Designing a minibinder for an asterid Arf-GAP domain protein

The target is an Arf-GAP domain-containing protein from the asterids, a group of flowering plants.

Target sequence: MAASRRLRELQGKPGNKVCVDCAQKNPQWASVSYGIFMCLECSGKHRGLGVHISFVRSVTMDSWSEIQLKKMESGGNDALNAYLSQHGITKETDIVAKYNTSAAAAYRDKIQALAEGRPWREPPVVKETISNSNVCESSPFSISESSSMLERILYKR

The starting design is a helical minibinder of 77 residues: LRELYYRLRELLKIAKVANSEEKKIIRRRYNYYQKRLKQLNKEIAEEQEDNEEENMEIEILKQRMYDVMEDIERELQ

Predicted complex (target, then binder):
């Protein structure tokens, strides 16, 4: 009950009436990792990133915990895009490239800290570029590369 | 929840080969599964436990269900 009211209030904010990653209106999917709202198609792309990069929930079908609601309240579509823009990443940047950046990782940490009521400091390096070069990072072995892959923790149940 | 996942996967298979009239029937079945998922999510949340590993397994399964549901939506459009 309280969760649906809080989400409706967030969805009413002007920035949240349009998908964070495209022009689709009235997004009904969300990522708690960034406190953002997105359309059906973009939500599918976010799910492909893995839960550790973007944790997607349905505004209409999921039940929401207090911490998840706090994450949504700490974010916002405009806030994310403003932050990424400061780091040279535009709204139109490919989703895989955009959310695998160091700037996106820092933003996830910011959302987590804000939701927990902890102070957060922006990392000293402000000049983050899109780091998804043609360097193949698909070496999905135990912590061999700094980033991890959801597929390696794929549950067999 | 896992049973619902398998039912959605079977529905997707049917949707891929369905004609326009069959897709109307599939849409009704799909809508029913959406309601069941919403109700199950409520029940799971009301029984929320401290078992974080089991909760994560449930969330991962839901992500897979959402992938299947997106595919069904694409077939029915």
């Amino acid at each position: 009950m309280a969760a649906s009211r809080r989400l409706r209030e967030l969805q009413g904010k002007p920035g949240n009436k349009v998908c964070v990653d495209c022009a689709q209106k009235n997004p009904q999917w969300a990522s708690v990792s960034y406190g953002i709202f997105m359309c059906l198609e973009c939500s599918g792309k976010h799910r492909g990133l893995g839960v550790h990069i973007s944790f997607v929930r349905s505004v209409t079908m999921d039940s929401w915990s207090e911490i998840q609601l706090k994450k949504m309240e700490s974010g916002g579509n405009d806030a994310l895009n403003a932050y990424l823009s400061q780091h040279g990443i535009t709204k139109e940047t490919d989703i895989v490239a955009k959310y695998n950046t160091s700037a996106a990782a820092a933003y996830r940490d910011k959302i987590q800290a804000l939701a927990e009521g902890r102070p957060w400091r922006e990392p000293p390096v402000v000049k983050e570029t899109i780091s998804n070069s043609n360097v193949c990072e698909s070496s999905p072995f135990s912590i061999s590369e700094s980033s991890s892959m959801l597929e390696r923790i794929l549950y067999k149940r | 929840l896992r049973e619902l996942y398998y039912r959605l996967r079977e529905l997707l298979k049917i949707a891929k080969v369905a004609n326009s009239e069959e897709k109307k029937i599939i849409r009704r079945r799909y809508n029913y599964y959406q309601k069941r998922l919403k109700q199950l999510n409520k029940e799971i949340a009301e029984e929320q436990e401290d078992n974080e590993e089991e909760n994560m397994e449930i969330e991962i399964l839901k992500q897979r269900m959402y992938d299947v549901m997106e595919d069904i939506e694409r077939e029915l459009q």

The site spans the target's helical Leu40, Glu41 and Arg47, strand residues Trp29, Val56 and Arg57, and loops bearing Val51, Ser54, Phe55, Met61, Asp62 and Ser63. The binder meets it mainly with helices 2 and 3. Nothing here is measured in a lab: all structures and outcomes are computed. Each step is compared with the baseline, the best design up to that point.

1. Is the Gln63Trp/Glu70Tyr variant a weaker or stronger partner for the target? Weaker, the prediction suggests. In the baseline's helix 3, Gln63 lies against the target's Arg47 and Val51 and hydrogen-bonds to its Val56 backbone, while Glu70 touches target Leu40 and forms a salt bridge with Arg47. The variant cannot be placed reliably. Two bulky rings may crowd the interface, but neither can be blamed individually.

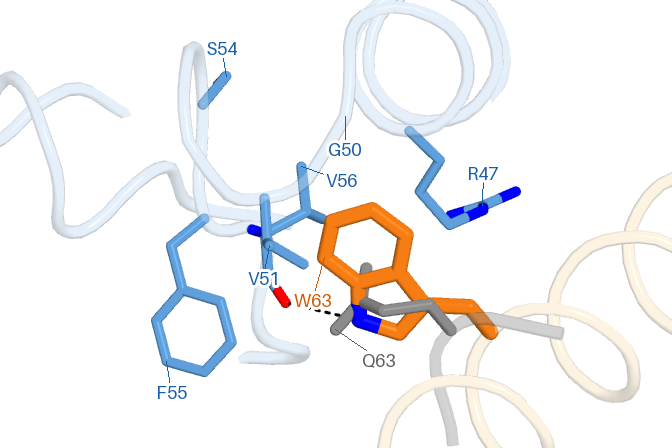
Gln63Trp near target Arg47, Val51 and Val56, with the old side chain gray, the new one orange and target residues blue. Here and below, any dashes link polar atoms that lie close in one sampled model; the text follows the consensus of the predictions, so the two can differ.

2. Is Glu54Pro worth synthesizing if the goal is tighter binding? Likely so: predicted binding improves, and the swap joins the baseline. Neither residue makes a lasting target contact from this binder loop, so contacts do not explain the gain. Proline restricts the backbone and may steady the approach to helix 3.

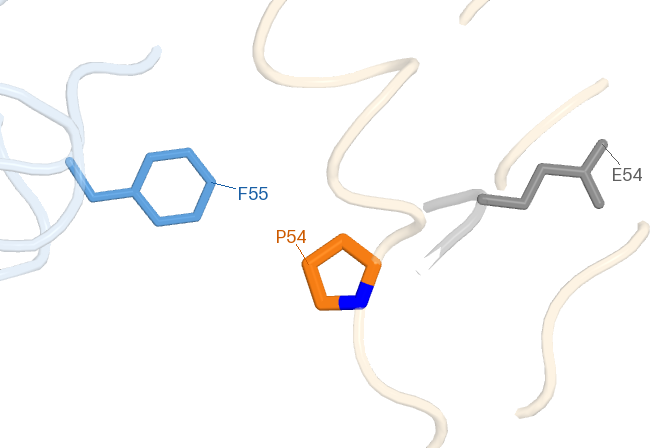
Glu54Pro near target Phe55, with the old binder laid onto the new pose.

3. True or false: Leu61Ala/Glu70Phe would cost the binder some binding. True, as modelled. Binder position 61, in helix 3, has no steady target contact either way. Phe70 rests on target Leu40 and Glu41 but gives up the Arg47 salt bridge, and the binder's Tyr66 loses its backbone hydrogen bond to Arg47. The ring may fit awkwardly, or alanine may weaken the binder's own packing.

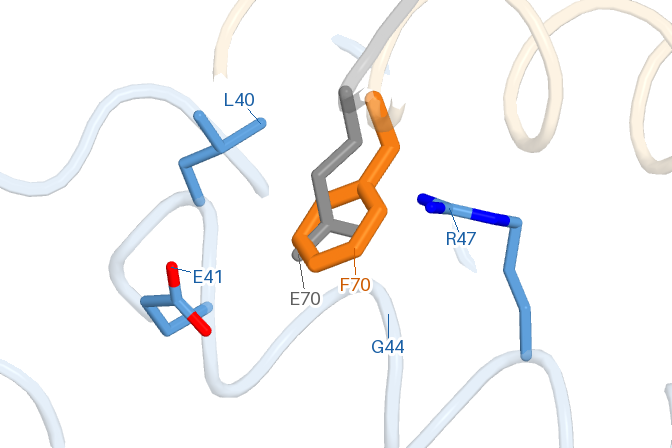
Glu70Phe beside target Leu40, Glu41, Gly44 and Arg47.

4. Before Leu37Gly/Glu70Asp goes on the order sheet, does it hurt binding? Yes, predicted binding suffers badly, and no dependable pose emerges. Leu37, in binder helix 2, only grazes target Met61, but glycine tends to destabilize helices. Aspartate keeps Glu70's charge with less reach toward target Leu40 and Arg47. Either swap could be responsible.

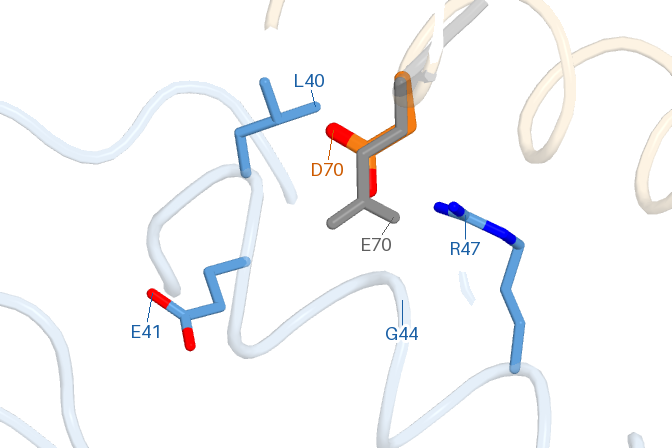
Glu70Asp near target Leu40 and Arg47, with the variant laid onto the earlier pose.

5. What is the net effect of Leu40Arg in the binder? A net gain in predicted binding, so the swap is kept. This helix 2 position holds no steady contact with the target before or after, which leaves the gain unexplained by the interface.

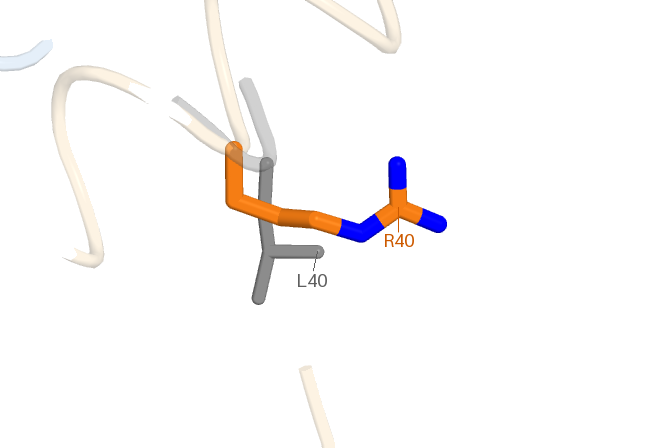
The binder's Leu40Arg, with no target residue close enough to draw.

6. Should Glu57Asp/Glu70Leu go into an affinity-maturation round? Yes; it is predicted to boost binding and becomes the baseline. Binder position 57, in helix 3, has no lasting target contact with either acid. Leu70 surrenders the Arg47 salt bridge but still lies against target Leu40, a natural hydrophobic partner. The pose shifts: the binder's Arg74 pairs with target Glu41 and its Asp67 packs against Arg47, while its Asn41 stops packing against target Asp62. Position 70 evidently can do without a charge, though the two swaps are not tested separately.

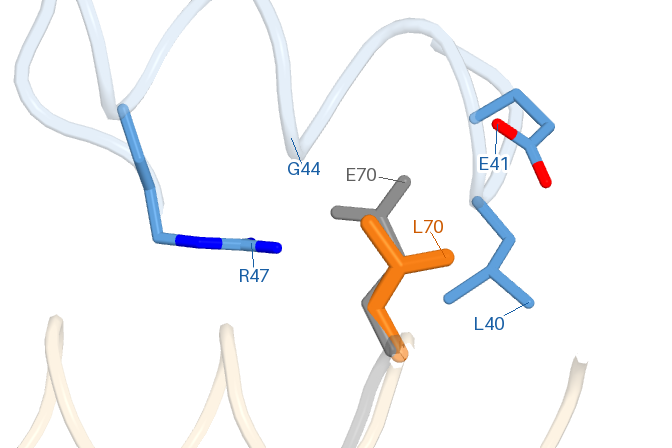
Glu70Leu beside target Leu40, Glu41, Gly44 and Arg47.

7. Is Tyr30Leu/Gln63Tyr a weaker or stronger partner for the target? Stronger, by prediction, and both swaps are carried forward. Binder position 30, in helix 2, makes no steady target contact either way. Tyr63 retains glutamine's contacts, adds packing on target Val56, and hydrogen-bonds to the backbones of both Ser54 and Val56. The binder's Asn41 now packs against and hydrogen-bonds to target Asp62, and its Lys42 gains a backbone hydrogen bond to target Ser63, although Asp67 loses its packing on Arg47. A ring with a polar tip plausibly suits this mix of greasy side chains and exposed backbone, but Leu30 may contribute too.

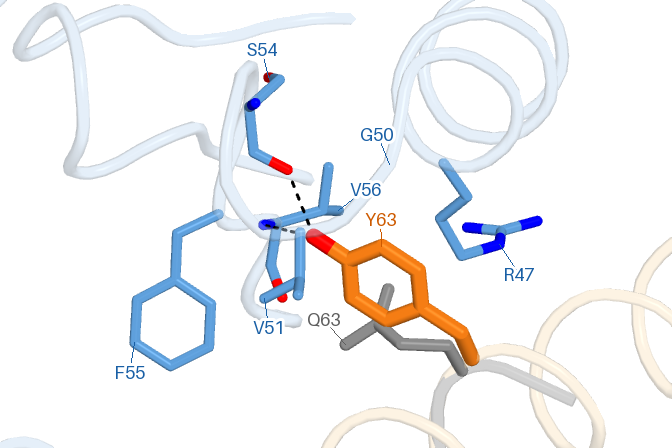
Gln63Tyr among target Arg47, Val51, Ser54 and Val56.

8. Is Tyr63Glu worth making for tighter binding? No, it is predicted to bind far worse. Glutamate touches only target Arg47, abandoning Val51, Val56 and both backbone hydrogen bonds. As the pose moves, binder Leu70 picks up target Glu41, but the binder loses its Pro54 contact with Phe55, its Met56 contact with Val51 and its Asn41 hydrogen bond to Asp62. A carboxylate probably suits this partly hydrophobic spot poorly, even with an arginine nearby.

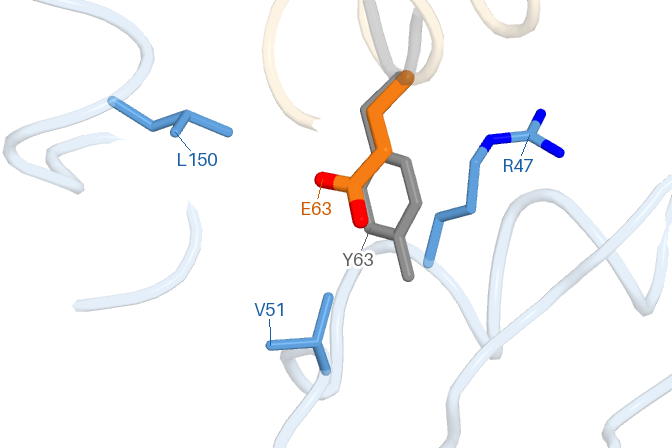
Tyr63Glu near target Arg47 and Val51, with the old binder laid onto the new pose.

9. True or false: Tyr63Leu would cost some binding. True, a loss is predicted. Leucine still meets target Arg47 and Val56, but misses Val51 and cannot replace the hydroxyl's hydrogen bonds. In the altered pose, binder Tyr66 and Asp67 gain packing on target Ser58 and Arg47, while binder Asn41 and Pro54 leave Asp62 and Phe55. Hydrophobicity alone seems insufficient.

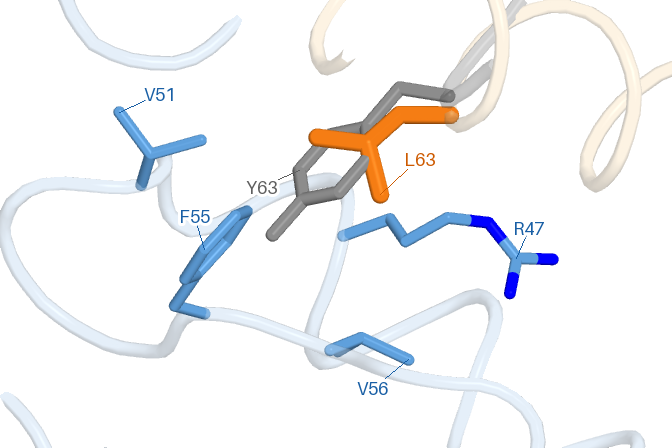
Tyr63Leu near target Arg47, Val51 and Val56, with the old binder laid onto the new pose.

10. Would ordering Tyr63Asp mean giving up binding? Yes, computed binding suffers. The pose shifts, and this short acid retains only the contact with target Arg47, presumably lacking the reach and surface to stand in for tyrosine. The contacts leave unclear why it does less harm than glutamate.

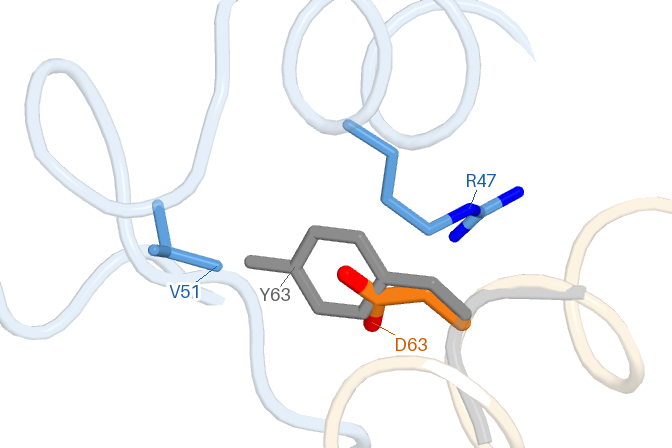
Tyr63Asp near target Arg47 and Val51, with the old binder laid onto the new pose.

11. What is the net effect of Lys62Glu? A large net loss in predicted binding. The binder's Lys62, in helix 3, forms a salt bridge with target Asp62 while sitting near the like-charged Arg57. Reversing the charge might seem to suit Arg57, yet the variant finds no trustworthy pose. Attraction to Asp62 probably matters more, and glutamate would turn it into repulsion.

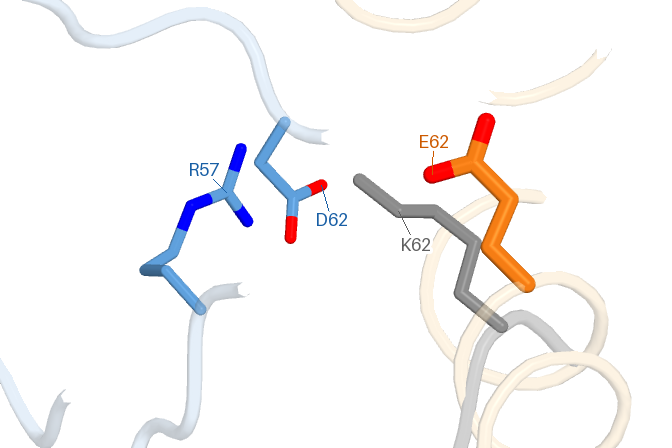
Lys62Glu near target Arg57 and Asp62, with the variant laid onto the earlier pose.

12. Does Tyr63Phe/Arg74Glu belong in an affinity-maturation round? No; it is expected to undermine binding severely, and its placement on the target is uncertain. Phenylalanine lacks the hydroxyl for bonding to the target's Ser54 and Val56 backbones. Further along helix 3, Glu74 would put an acid opposite target Glu41, formerly Arg74's salt-bridge partner. Both changes could contribute.

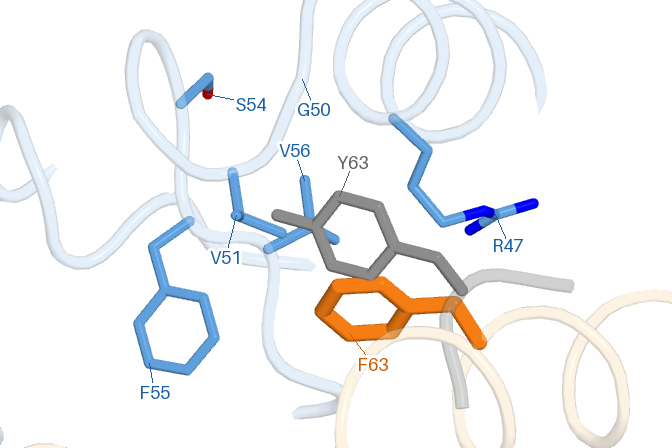
Tyr63Phe among target Arg47, Val51, Ser54 and Val56.

13. Is Tyr63His/Tyr66Gln a weaker or stronger partner? Much weaker, according to the prediction, which yields no convincing pose. The baseline's Tyr66, in helix 3, nestles against target Trp29, Arg47, Met61 and Asp62, with a hydrogen bond to Asp62 and a backbone one to Arg47. Replacing both tyrosines with smaller polar residues likely strips away much of the central packing, though each swap's share is unknown.

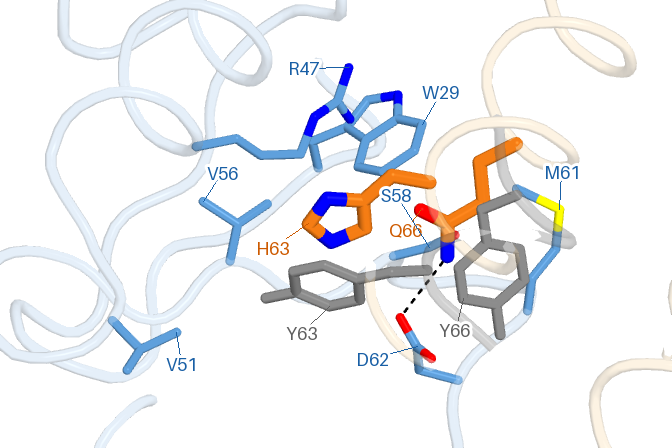
Tyr63His/Tyr66Gln near target Trp29, Arg47, Val51, Val56, Met61 and Asp62.

14. Is Tyr63Phe alone worth synthesizing for tighter binding? No, it is modelled to bind worse. The ring still contacts target Arg47, Val51 and Val56, but both backbone hydrogen bonds vanish. The pose shifts, and binder Asn41 and Lys42 lose their hold on target Asp62 and Ser63. This isolates the hydroxyl's value, and the steeper fall in step 12 suggests that Arg74Glu does additional harm.

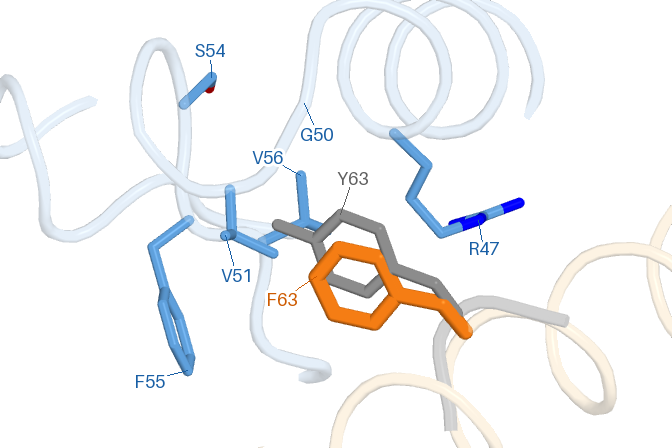
Tyr63Phe on its own, among target Arg47, Val51, Ser54 and Val56.

15. True or false: Leu70Val would cost some binding. True, and the predicted loss is large. Valine still touches target Leu40, but the pose moves and binder Lys42 loses its backbone hydrogen bond to target Ser63. The contacts hardly account for so big a drop. Valine is shorter and less comfortable in a helix, which may unsettle the fit.

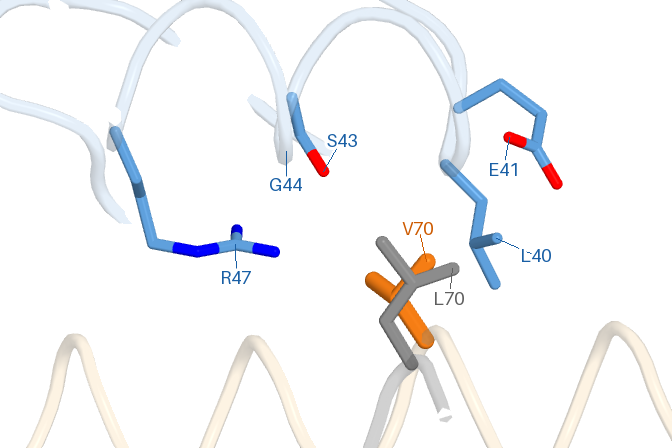
Leu70Val beside target Leu40, Glu41, Ser43, Gly44 and Arg47.

16. Before Met56Tyr/Met69Phe is ordered, does it hurt binding? Yes, in the model it does. Both swaps lie in binder helix 3. Tyr56 preserves methionine's contact with target Val51, whereas Phe69 only brushes target Met61, against which Met69 sits snugly. A flexible chain may fit there better than a rigid ring, but Tyr56 cannot be cleared.

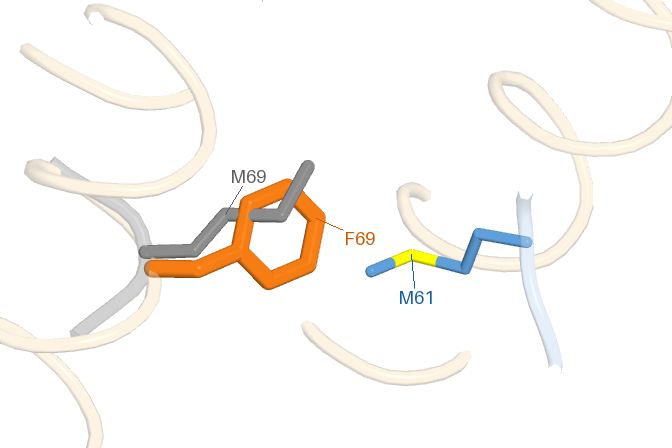
Met69Phe beside target Met61.

17. What is the net effect of Lys62Asn? A net loss in predicted binding. The short, neutral side chain scarcely reaches target Asp62, so the salt bridge goes. The pose shifts, and binder Asn41 also lets go of Asp62. Removing the charge costs less than reversing it, consistent with this spot favoring a positive residue.

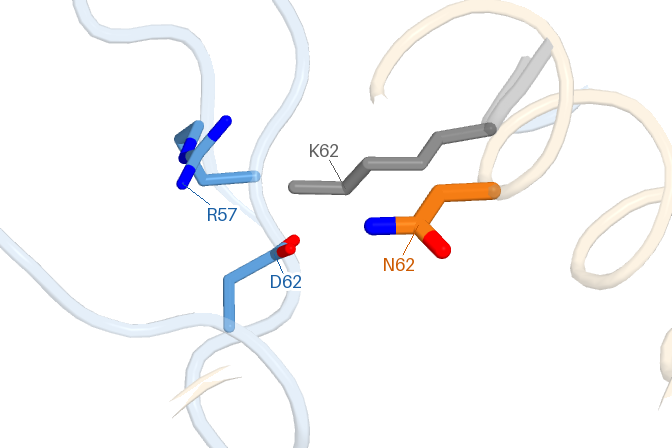
Lys62Asn near target Arg57 and Asp62.

The best design is the baseline from step 7, carrying Tyr30Leu/Leu40Arg/Glu54Pro/Glu57Asp/Gln63Tyr/Glu70Leu. It is predicted to bind far better than the start, with a confidently modelled interface.

Final sequence: LRELYYRLRELLKIAKVANSEEKKIIRRRLNYYQKRLKQRNKEIAEEQEDNEEPNMDIEILKYRMYDVMLDIERELQ

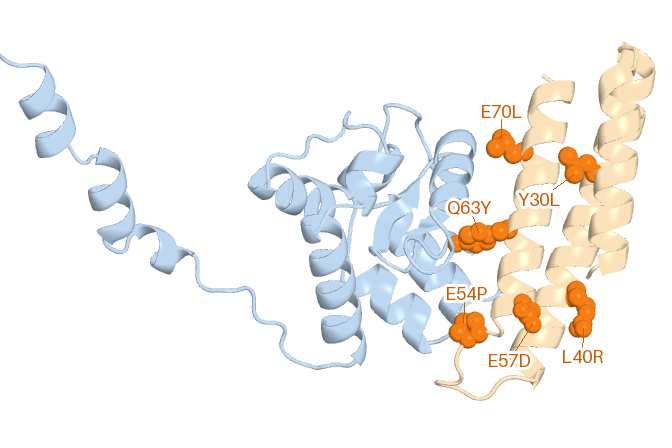
The final complex, with the target pale blue, the binder pale orange and side chains that differ from the start as orange spheres.

The predictions favor an interface carried by binder helix 3. Position 63 does best with tyrosine, whose ring covers target Arg47, Val51 and Val56 while its hydroxyl reaches the target backbone. Position 62 wants a long positive side chain for target Asp62, and position 70 favors leucine against target Leu40. Tyr66 at the center, Met69 against target Met61 and Arg74 opposite target Glu41 look worth retaining, although they were changed only in pairs with other swaps.

Around these, the modelled binder pairs Glu59 and Asp67 with target Arg57 and Arg47, and uses helix 2 to hold the target's Met61–Ser63 loop. Proline at binder position 54 and arginine at 40 also help, for less evident reasons. The predictions argue against acids, leucine or phenylalanine at 63, against removing or reversing the charge at 62, and against valine at 70. Aromatic rings at 70 appear only in losing pairs and warrant caution.